# Swapping side chains on a minibinder for a Nostocales DUF4351 protein

The binder covered a helical surface of a DUF4351 domain-containing protein from Nostocales. A run of lysines and arginines led into a leucine-rich patch, bordered by acidic side chains. The binder, 87 residues long, lay across this surface with two helices.

Target sequence: MRLEPLYQRHREQAKEEGRQEGRQKGIKEGRQKGIKEGRQEGKQHLIMRLLNCRIGEIDASLIEGIRGLSIEQLENLGEALLDFSSVADLEAWFNPQSE

Starting binder: PSEEIEALDAFIRFLLRLALGADRMQDKVDERVEKASKKAGPEDKEKLDEAEDEIHEILDKIEDALEELIFELQDRIKEIKEEEENQ

Structure prediction before any mutation:
Amino acid sequence: MRLEPLYQRHREQAKEEGRQEGRQKGIKEGRQKGIKEGRQEGKQHLIMRLLNCRIGEIDASLIEGIRGLSIEQLENLGEALLDFSSVADLEAWFNPQSE
Amino acid sequence: PSEEIEALDAFIRFLLRLALGADRMQDKVDERVEKASKKAGPEDKEKLDEAEDEIHEILDKIEDALEELIFELQDRIKEIKEEEENQ
């Protein structure tokens, strides 16, 4: 009897520890995903605002193109846009063979 | 462009590179914490997660401050150009 209740208590403790670990893992993964998405959105906002300052309003197709860029591509665009004079420079950046 | 506009633009380039570098450093922090966490016990994993969060918060604040200064300088360049056009 004593071993059976103790065995059941250890099983219940193991079940609770597993639920706690699952919750903690899920929270961590969700938070990390949210942080990475927020950084990408923040970088998109920075890039679009700088473009607006340097070359003016850009059309929806170019905005969609920017939203589709990876974090690394956004960083590359951020450095390149410092030398843009017009929307044509942004278009060339997206398609270097086109004029 | 005036010498003042060129100087402001050069400083904006420097600040933007700092902001992009700080953001890239956040990826490096994630990578390093993950590596350390694989060999850590549960208590040390929790401490690593807390440190990771604090570092991201600090880098986010630095990036925000750099961006604010960048746009203050962009506004100043716009003012200078508008003054030249109103001549």

All structures and effects here came from a structural model, and remain plausible but untested predictions. Every swap was in the binder, and each mutant was compared with the reference, the best design up to that point.

## 1. Positions 23 and 71

The first mutant changed aspartate 23 to glutamine and phenylalanine 71 to glutamine. On helix 1, Asp23 had formed salt bridges with target Arg39 and Lys43. On helix 2, Phe71 had covered target Leu46, Arg49, Leu50 and Cys53.

Predicted affinity was lower, and the binder could not be placed reliably. Losing the charge, the hydrophobic ring or both may have been responsible.

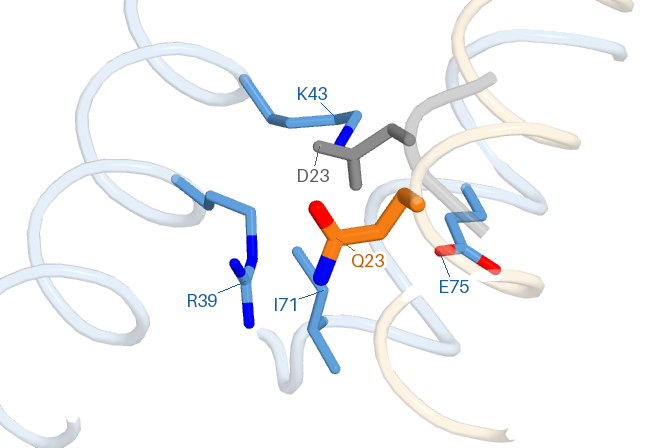
Aspartate 23 to glutamine near target Arg39, Lys43 and Glu75, with the old side chain gray, the new one orange and target residues blue. The close-ups each come from a single predicted structure, whose polar contacts are dashed; only those that persist from model to model count as bonds in the text.

## 2. Positions 9 and 52

The swaps were aspartate 9 to serine and glutamate 52 to aspartate. Asp9 had paired with target Arg54, while Glu52 only grazed target Gln32.

This was a poorer predicted binder. Ser9 hardly reached Arg54, Asp52 made no lasting contact, and binder Arg13 lost its hydrogen bond to the backbone of target Leu82. The new side chains were perhaps too short.

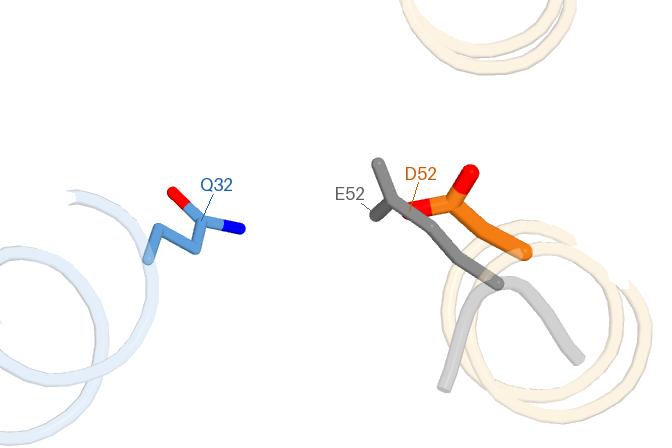
Glutamate 52 to aspartate, with target Gln32.

## 3. Positions 13, 17, 20 and 53

This mutant combined arginine 13 to isoleucine, arginine 17 to tyrosine, leucine 20 to isoleucine and aspartate 53 to serine. Arg13 had engaged target Leu82 and Asp83, Arg17 had brushed target Glu79, Leu20 had rested on target Glu75, and Asp53 had paired with target Arg31.

The set was expected to reduce affinity greatly. No dependable binding arrangement emerged, possibly because salt bridges had been removed at both ends of the site.

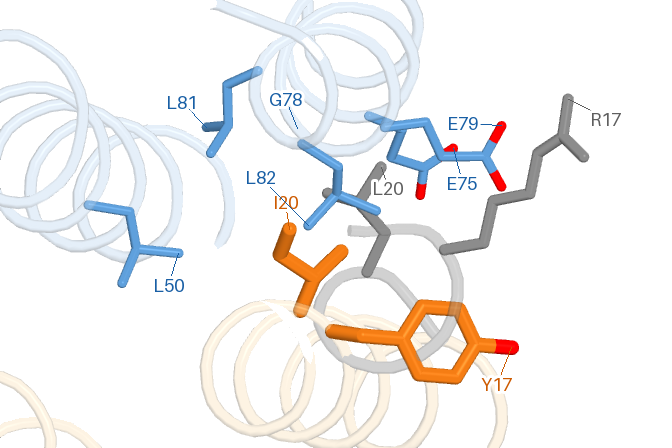
Leucine 20 to isoleucine and arginine 17 to tyrosine, with target Glu75, Gly78, Glu79 and Leu82.

## 4. Positions 16 and 30

Leucine 16 to methionine was paired with aspartate 30 to phenylalanine. Leu16 had sat against target Leu50, Gly78 and Leu82, whereas Asp30 had no consistent partner.

Predicted affinity was higher, and this mutant became the reference. The binder shifted, Met16 added target Leu46 to the old contacts, and Phe30 lay across target Gln32, Ile35 and Lys36. Extra nonpolar contact probably helped, with the ring covering the carbon stems of polar side chains, but neither swap was tested alone.

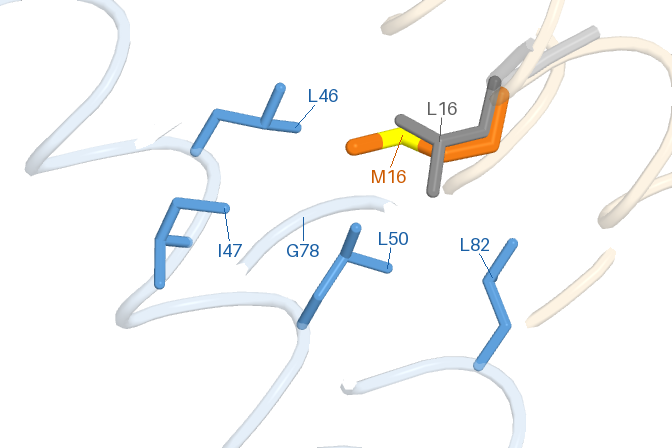
Leucine 16 to methionine among target Leu46, Leu50, Gly78 and Leu82.

## 5. Positions 30, 37 and 71

Next came phenylalanine 30 to leucine, serine 37 to valine and phenylalanine 71 to leucine. Both rings had lain broadly on the target, and Ser37 had skimmed target Lys28.

The mutant was a poorer predicted binder. On the target, Leu30 retained only Gln32, Leu71 missed Cys53, and Val37 found no regular partner. The leucines seemed to cover less surface than the rings.

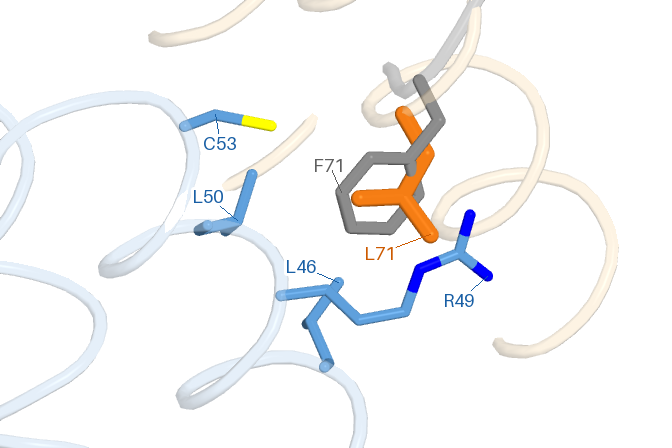
Phenylalanine 71 to leucine beside target Leu46, Arg49, Leu50 and Cys53.

## 6. Positions 17, 20 and 71

The swaps were arginine 17 to lysine, leucine 20 to proline and phenylalanine 71 to tyrosine. Arg17 had grazed target Leu82, Leu20 had touched target Glu75, Gly78 and Glu79, and Phe71 had occupied the patch around target Leu50.

Predicted affinity was much lower. The binder moved, leaving Lys17 faintly touching target Glu79, Pro20 on Glu75 alone and Tyr71 on target Arg49 alone. Proline may have distorted helix 1, and the tyrosine hydroxyl may have suited the hydrophobic patch poorly.

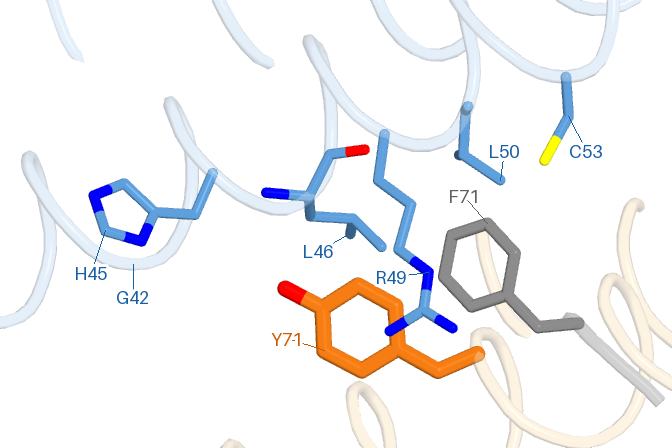
Phenylalanine 71 to tyrosine near target Leu46, Arg49, Leu50 and Cys53.

## 7. Positions 24, 30, 52 and 71

This mutant carried arginine 24 to tyrosine, phenylalanine 30 to histidine, glutamate 52 to aspartate and phenylalanine 71 to leucine. Arg24 had bridged target Glu75 and Glu79, Glu52 had hydrogen-bonded to target Gln32, and the rings had covered their patches around target Ile35 and Leu50.

Together they were expected to reduce affinity sharply. The binder repositioned, Tyr24, His30 and Asp52 held no stable contacts, and Leu71 again missed target Cys53. The scattered losses probably added up.

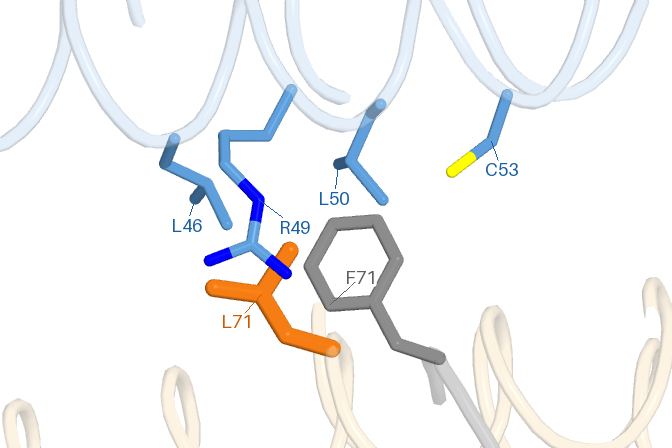
Phenylalanine 71 to leucine, with target Leu46, Arg49, Leu50 and Cys53.

## 8. Positions 23, 30 and 67

Aspartate 23 to glutamate accompanied phenylalanine 30 to tyrosine and glutamate 67 to aspartate. Asp23 had paired with target Arg39 and Lys43, Phe30 had spanned target Gln32, Ile35 and Lys36, and Glu67 had touched target Lys43 and Leu46.

Predicted affinity was lower. Glu23 lost the salt bridges and reached the backbone of Lys43, Tyr30 let go of Lys36, and Asp67 turned to target Arg49. With charge unchanged, side-chain length may have mattered.

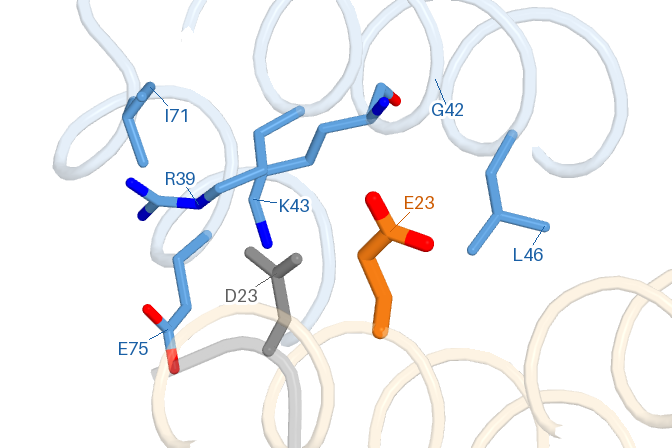
Aspartate 23 to glutamate near target Arg39, Lys43 and Leu46.

## 9. Positions 20 and 30

The swaps were leucine 20 to phenylalanine and phenylalanine 30 to aspartate. Leu20 had lain along target Glu75, Gly78 and Glu79, and Phe30 around target Ile35.

Predicted affinity was about the same, so the reference stayed. With the binder shifted, Phe20 spanned target Lys43 and Glu75, while Asp30 scarcely met target Gln32. A gain at one position may have cancelled a loss at the other.

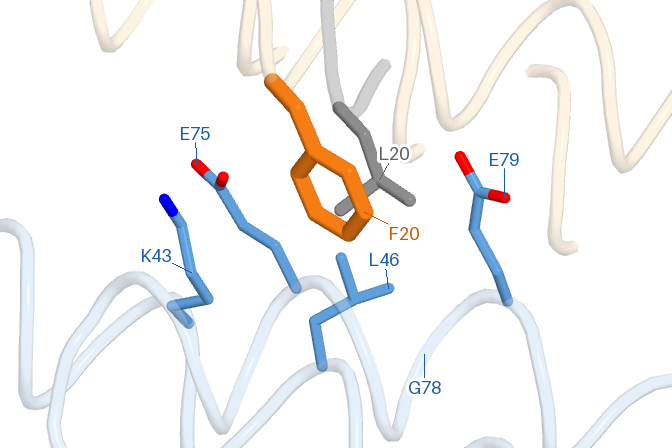
Leucine 20 to phenylalanine, with target Lys43, Glu75, Gly78 and Glu79.

## 10. Positions 19, 20, 34 and 39

This mutant joined alanine 19 to isoleucine, leucine 20 to phenylalanine, glutamate 34 to asparagine and lysine 39 to serine. Only Leu20 had made consistent contact, around target Glu75.

It was a better predicted binder and became the reference. In a shifted placement, Ile19 met target Lys43 and Leu46, and Phe20 settled among target Lys43, Ile71, Leu74 and Glu75. Asn34 hydrogen-bonded to target Gln32, Ser39 stayed clear, and binder Arg13 gained a salt bridge to target Glu79. Fuller hydrophobic packing was a likely reason, though no swap could be singled out.

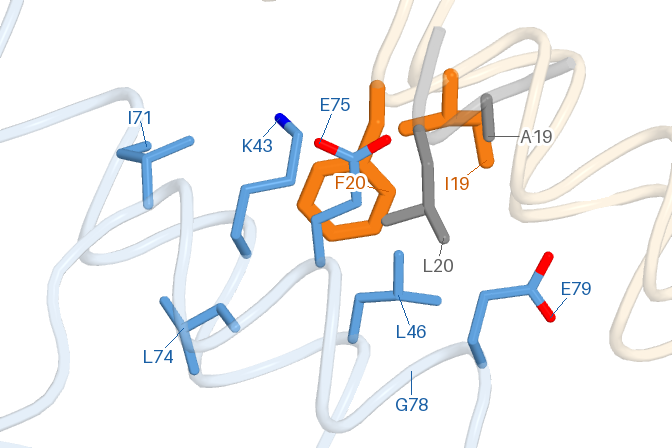
Leucine 20 to phenylalanine and alanine 19 to isoleucine, with target Lys43, Leu46, Ile71, Leu74 and Glu75.

## 11. Positions 9 and 26

Aspartate 9 to asparagine came with glutamine 26 to tyrosine. Asp9 had formed a salt bridge with target Arg54, and Gln26 had leaned on target Arg39.

The pair was expected to leave affinity essentially unchanged and was not kept. Asn9 hydrogen-bonded to Arg54, while Tyr26 only brushed Arg39. A neutral partner for Arg54 apparently sufficed.

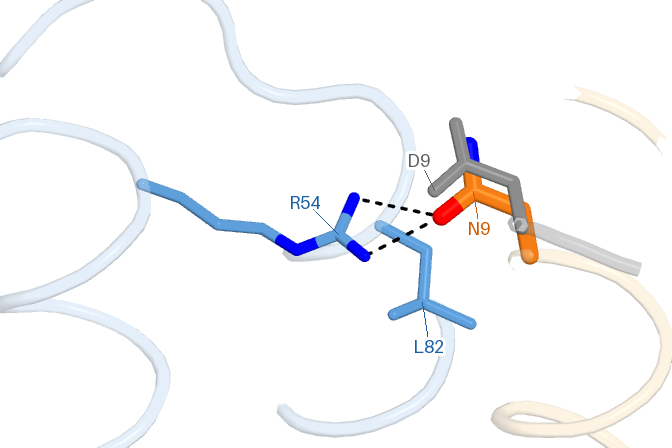
Aspartate 9 to asparagine, with target Arg54 and Leu82.

## 12. Positions 9, 16 and 37

The swaps were aspartate 9 to asparagine, methionine 16 to leucine and serine 37 to glutamine. Asp9 had paired with target Arg54, Met16 had touched target Leu46, Leu50 and Gly78, and Ser37 had hydrogen-bonded to target Lys28.

Predicted affinity hardly moved, and the reference stood. Asn9 and Gln37 hydrogen-bonded to the same partners, and Leu16 touched target Leu50 and Leu82. Each replacement seemed to fill much the same role.

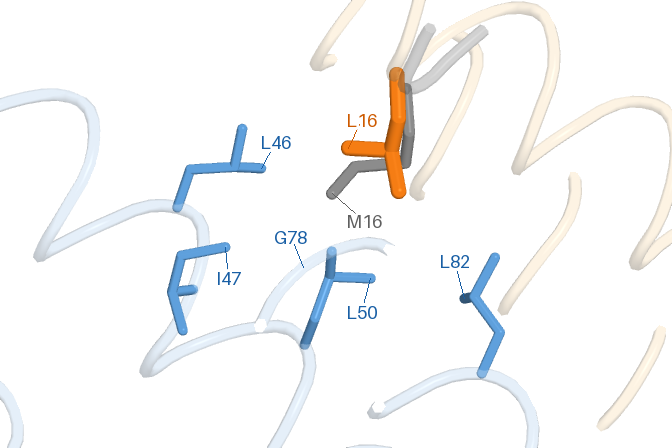
Methionine 16 to leucine among target Leu46, Leu50, Gly78 and Leu82.

## 13. Positions 9, 26 and 66

This mutant combined aspartate 9 to asparagine, glutamine 26 to tyrosine and leucine 66 to alanine. Asp9 and Gln26 had contacted target Arg54 and Arg39 respectively, while Leu66 had no regular target contact.

The combination was expected to enhance affinity and became the reference. Asn9 hydrogen-bonded to Arg54, Tyr26 rested on Arg39, and binder Ile70 reached target Leu50. Only Ala66 distinguished this from mutant 11, so it appeared to make the difference. Since it stayed off the target, its own contacts offered no explanation; it may have let the helices settle differently.

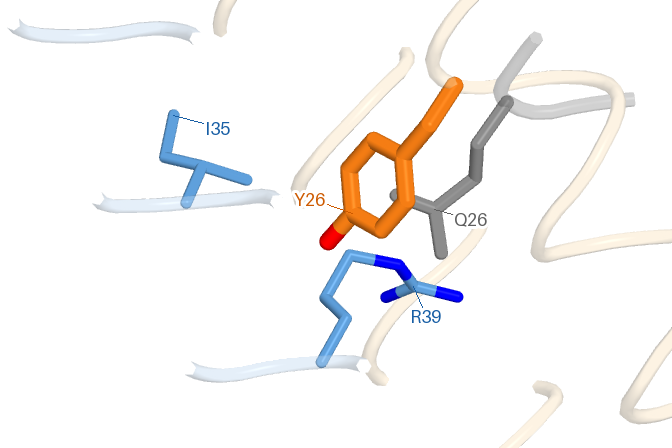
Glutamine 26 to tyrosine, with target Ile35 and Arg39.

## 14. Positions 16, 24, 26 and 67

The swaps were methionine 16 to alanine, arginine 24 to glutamate, tyrosine 26 to leucine and glutamate 67 to leucine. On the target, Met16 had touched Leu46 and Gly78, Arg24 had paired with Glu75, Tyr26 had rested on Arg39, and Glu67 on Leu46.

This was a far poorer predicted binder, and its position on the target was uncertain. Ala16 may have left a cavity, and Glu24 may have repelled Glu75.

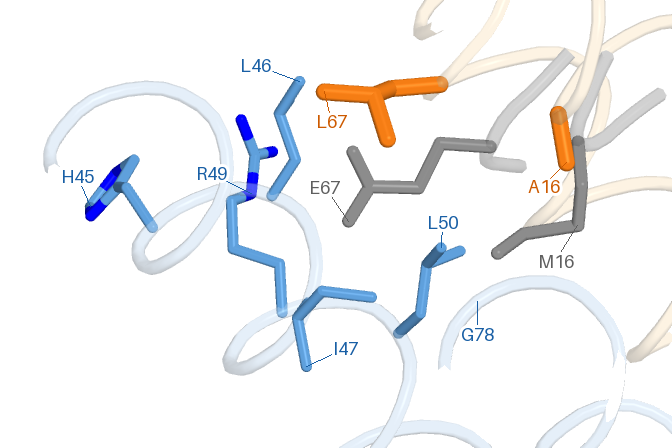
Methionine 16 to alanine and glutamate 67 to leucine, with target Leu46, Arg49, Leu50 and Gly78.

## 15. Positions 16, 37 and 77

Methionine 16 to leucine joined serine 37 to glutamine and isoleucine 77 to valine. Met16 had contacted target Leu46 and Gly78, while Ser37 and Ile77 had only skimmed target Lys28 and Arg54 respectively.

Predicted affinity was similar, and nothing was carried forward. Leu16 met target Leu50 and Gly78, Gln37 hydrogen-bonded to Lys28, and Val77 remained marginal. Binder Arg13 lost its salt bridges, perhaps offsetting the new bond.

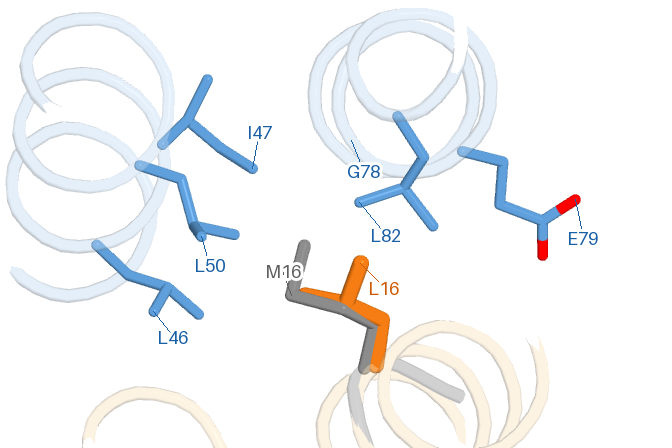
Methionine 16 to leucine near target Leu46, Leu50 and Gly78.

## 16. Positions 24, 33 and 71

The swaps were arginine 24 to lysine, valine 33 to tryptophan and phenylalanine 71 to valine. Arg24 had paired with target Glu75, Val33 had grazed target Lys28, and Phe71 had covered the patch around target Leu50.

They were expected to reduce affinity. Lys24 preserved the salt bridge, Trp33 found no lasting partner, and Val71 reached only target Arg49. Valine was probably too small for the patch.

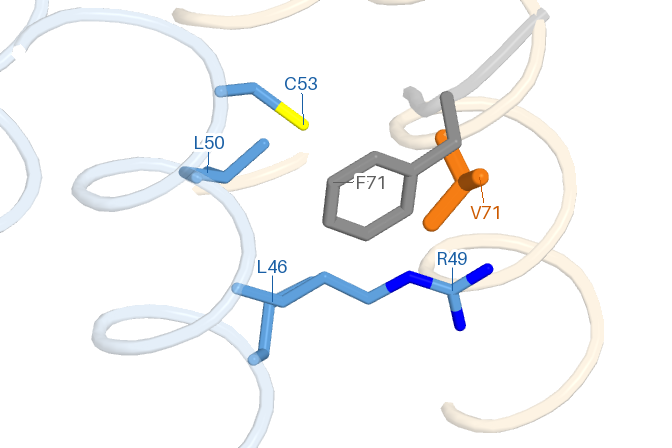
Phenylalanine 71 to valine beside target Leu46, Arg49, Leu50 and Cys53.

## 17. Positions 16, 63 and 71

This mutant carried methionine 16 to phenylalanine, glutamate 63 to aspartate and phenylalanine 71 to tyrosine. On the target, Met16 had touched Leu46 and Gly78, Glu63 had paired with Lys43, and Phe71 had spanned Leu46, Arg49, Leu50 and Cys53.

Predicted affinity was lower. Phe16 added target Leu50 and Leu82, and Asp63 added target Arg39, but Tyr71 left Leu50 and Cys53. That retreat, also seen in mutant 6, may have outweighed the gains.

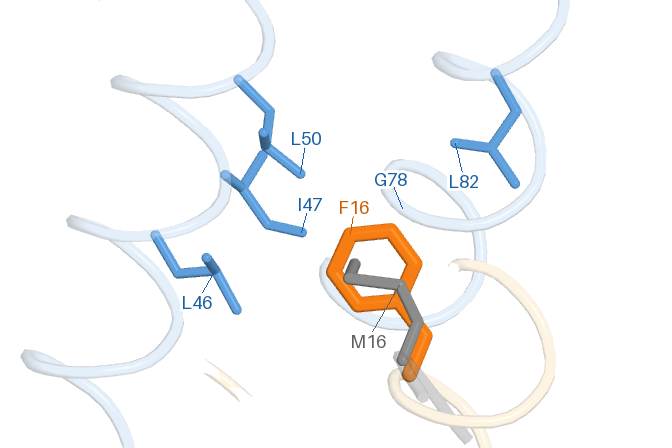
Methionine 16 to phenylalanine among target Leu46, Leu50, Gly78 and Leu82.

## The best design and what the target wants

Mutant 13, which inherited the swaps of mutants 4 and 10, was the best overall. It was a much better predicted binder than the start, with a confidently modelled interface.

Final binder: PSEEIEALNAFIRFLMRLIFGADRMYDKVFERVNKASKSAGPEDKEKLDEAEDEIHEILDKIEDAAEELIFELQDRIKEIKEEEENQ

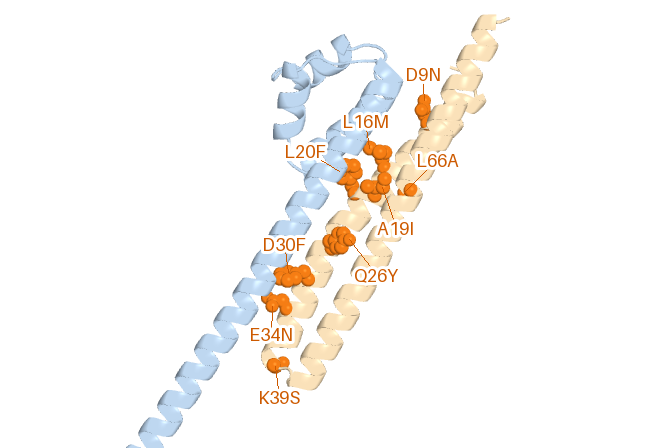
The final complex, with the target pale blue, the binder pale orange and side chains differing from the start as orange spheres.

The predictions favored a hydrophobic centre. Binder Phe71 covered target Leu46, Arg49, Leu50 and Cys53, and every mutant replacing it fared worse, although always alongside other swaps. Methionine or leucine suited binder position 16, near target Gly78. Binder Ile19 and Phe20 extended the packing to target Lys43, Ile71 and Leu74. Further out, Phe30 lay on target Lys28 and Gln32, and Tyr26 on target Arg39. Alanine was favored over leucine at position 66, off the interface.

Around that centre, the predictions favored complementary charge: binder Arg13, Arg17 and Arg24 toward target Glu75, Glu79 and Asp83, and binder Asp23, Asp27, Asp53 and Glu63 toward target Arg31, Lys36, Arg39 and Lys43. Aspartate or asparagine served at position 9, facing target Arg54.

On the evidence of combined swaps, the predictions argued against shrinking or adding polarity to the rings at binder positions 30 and 71, neutralizing or lengthening Asp23, removing the positive charge at 13 or 24, and placing alanine at 16 or proline at 20.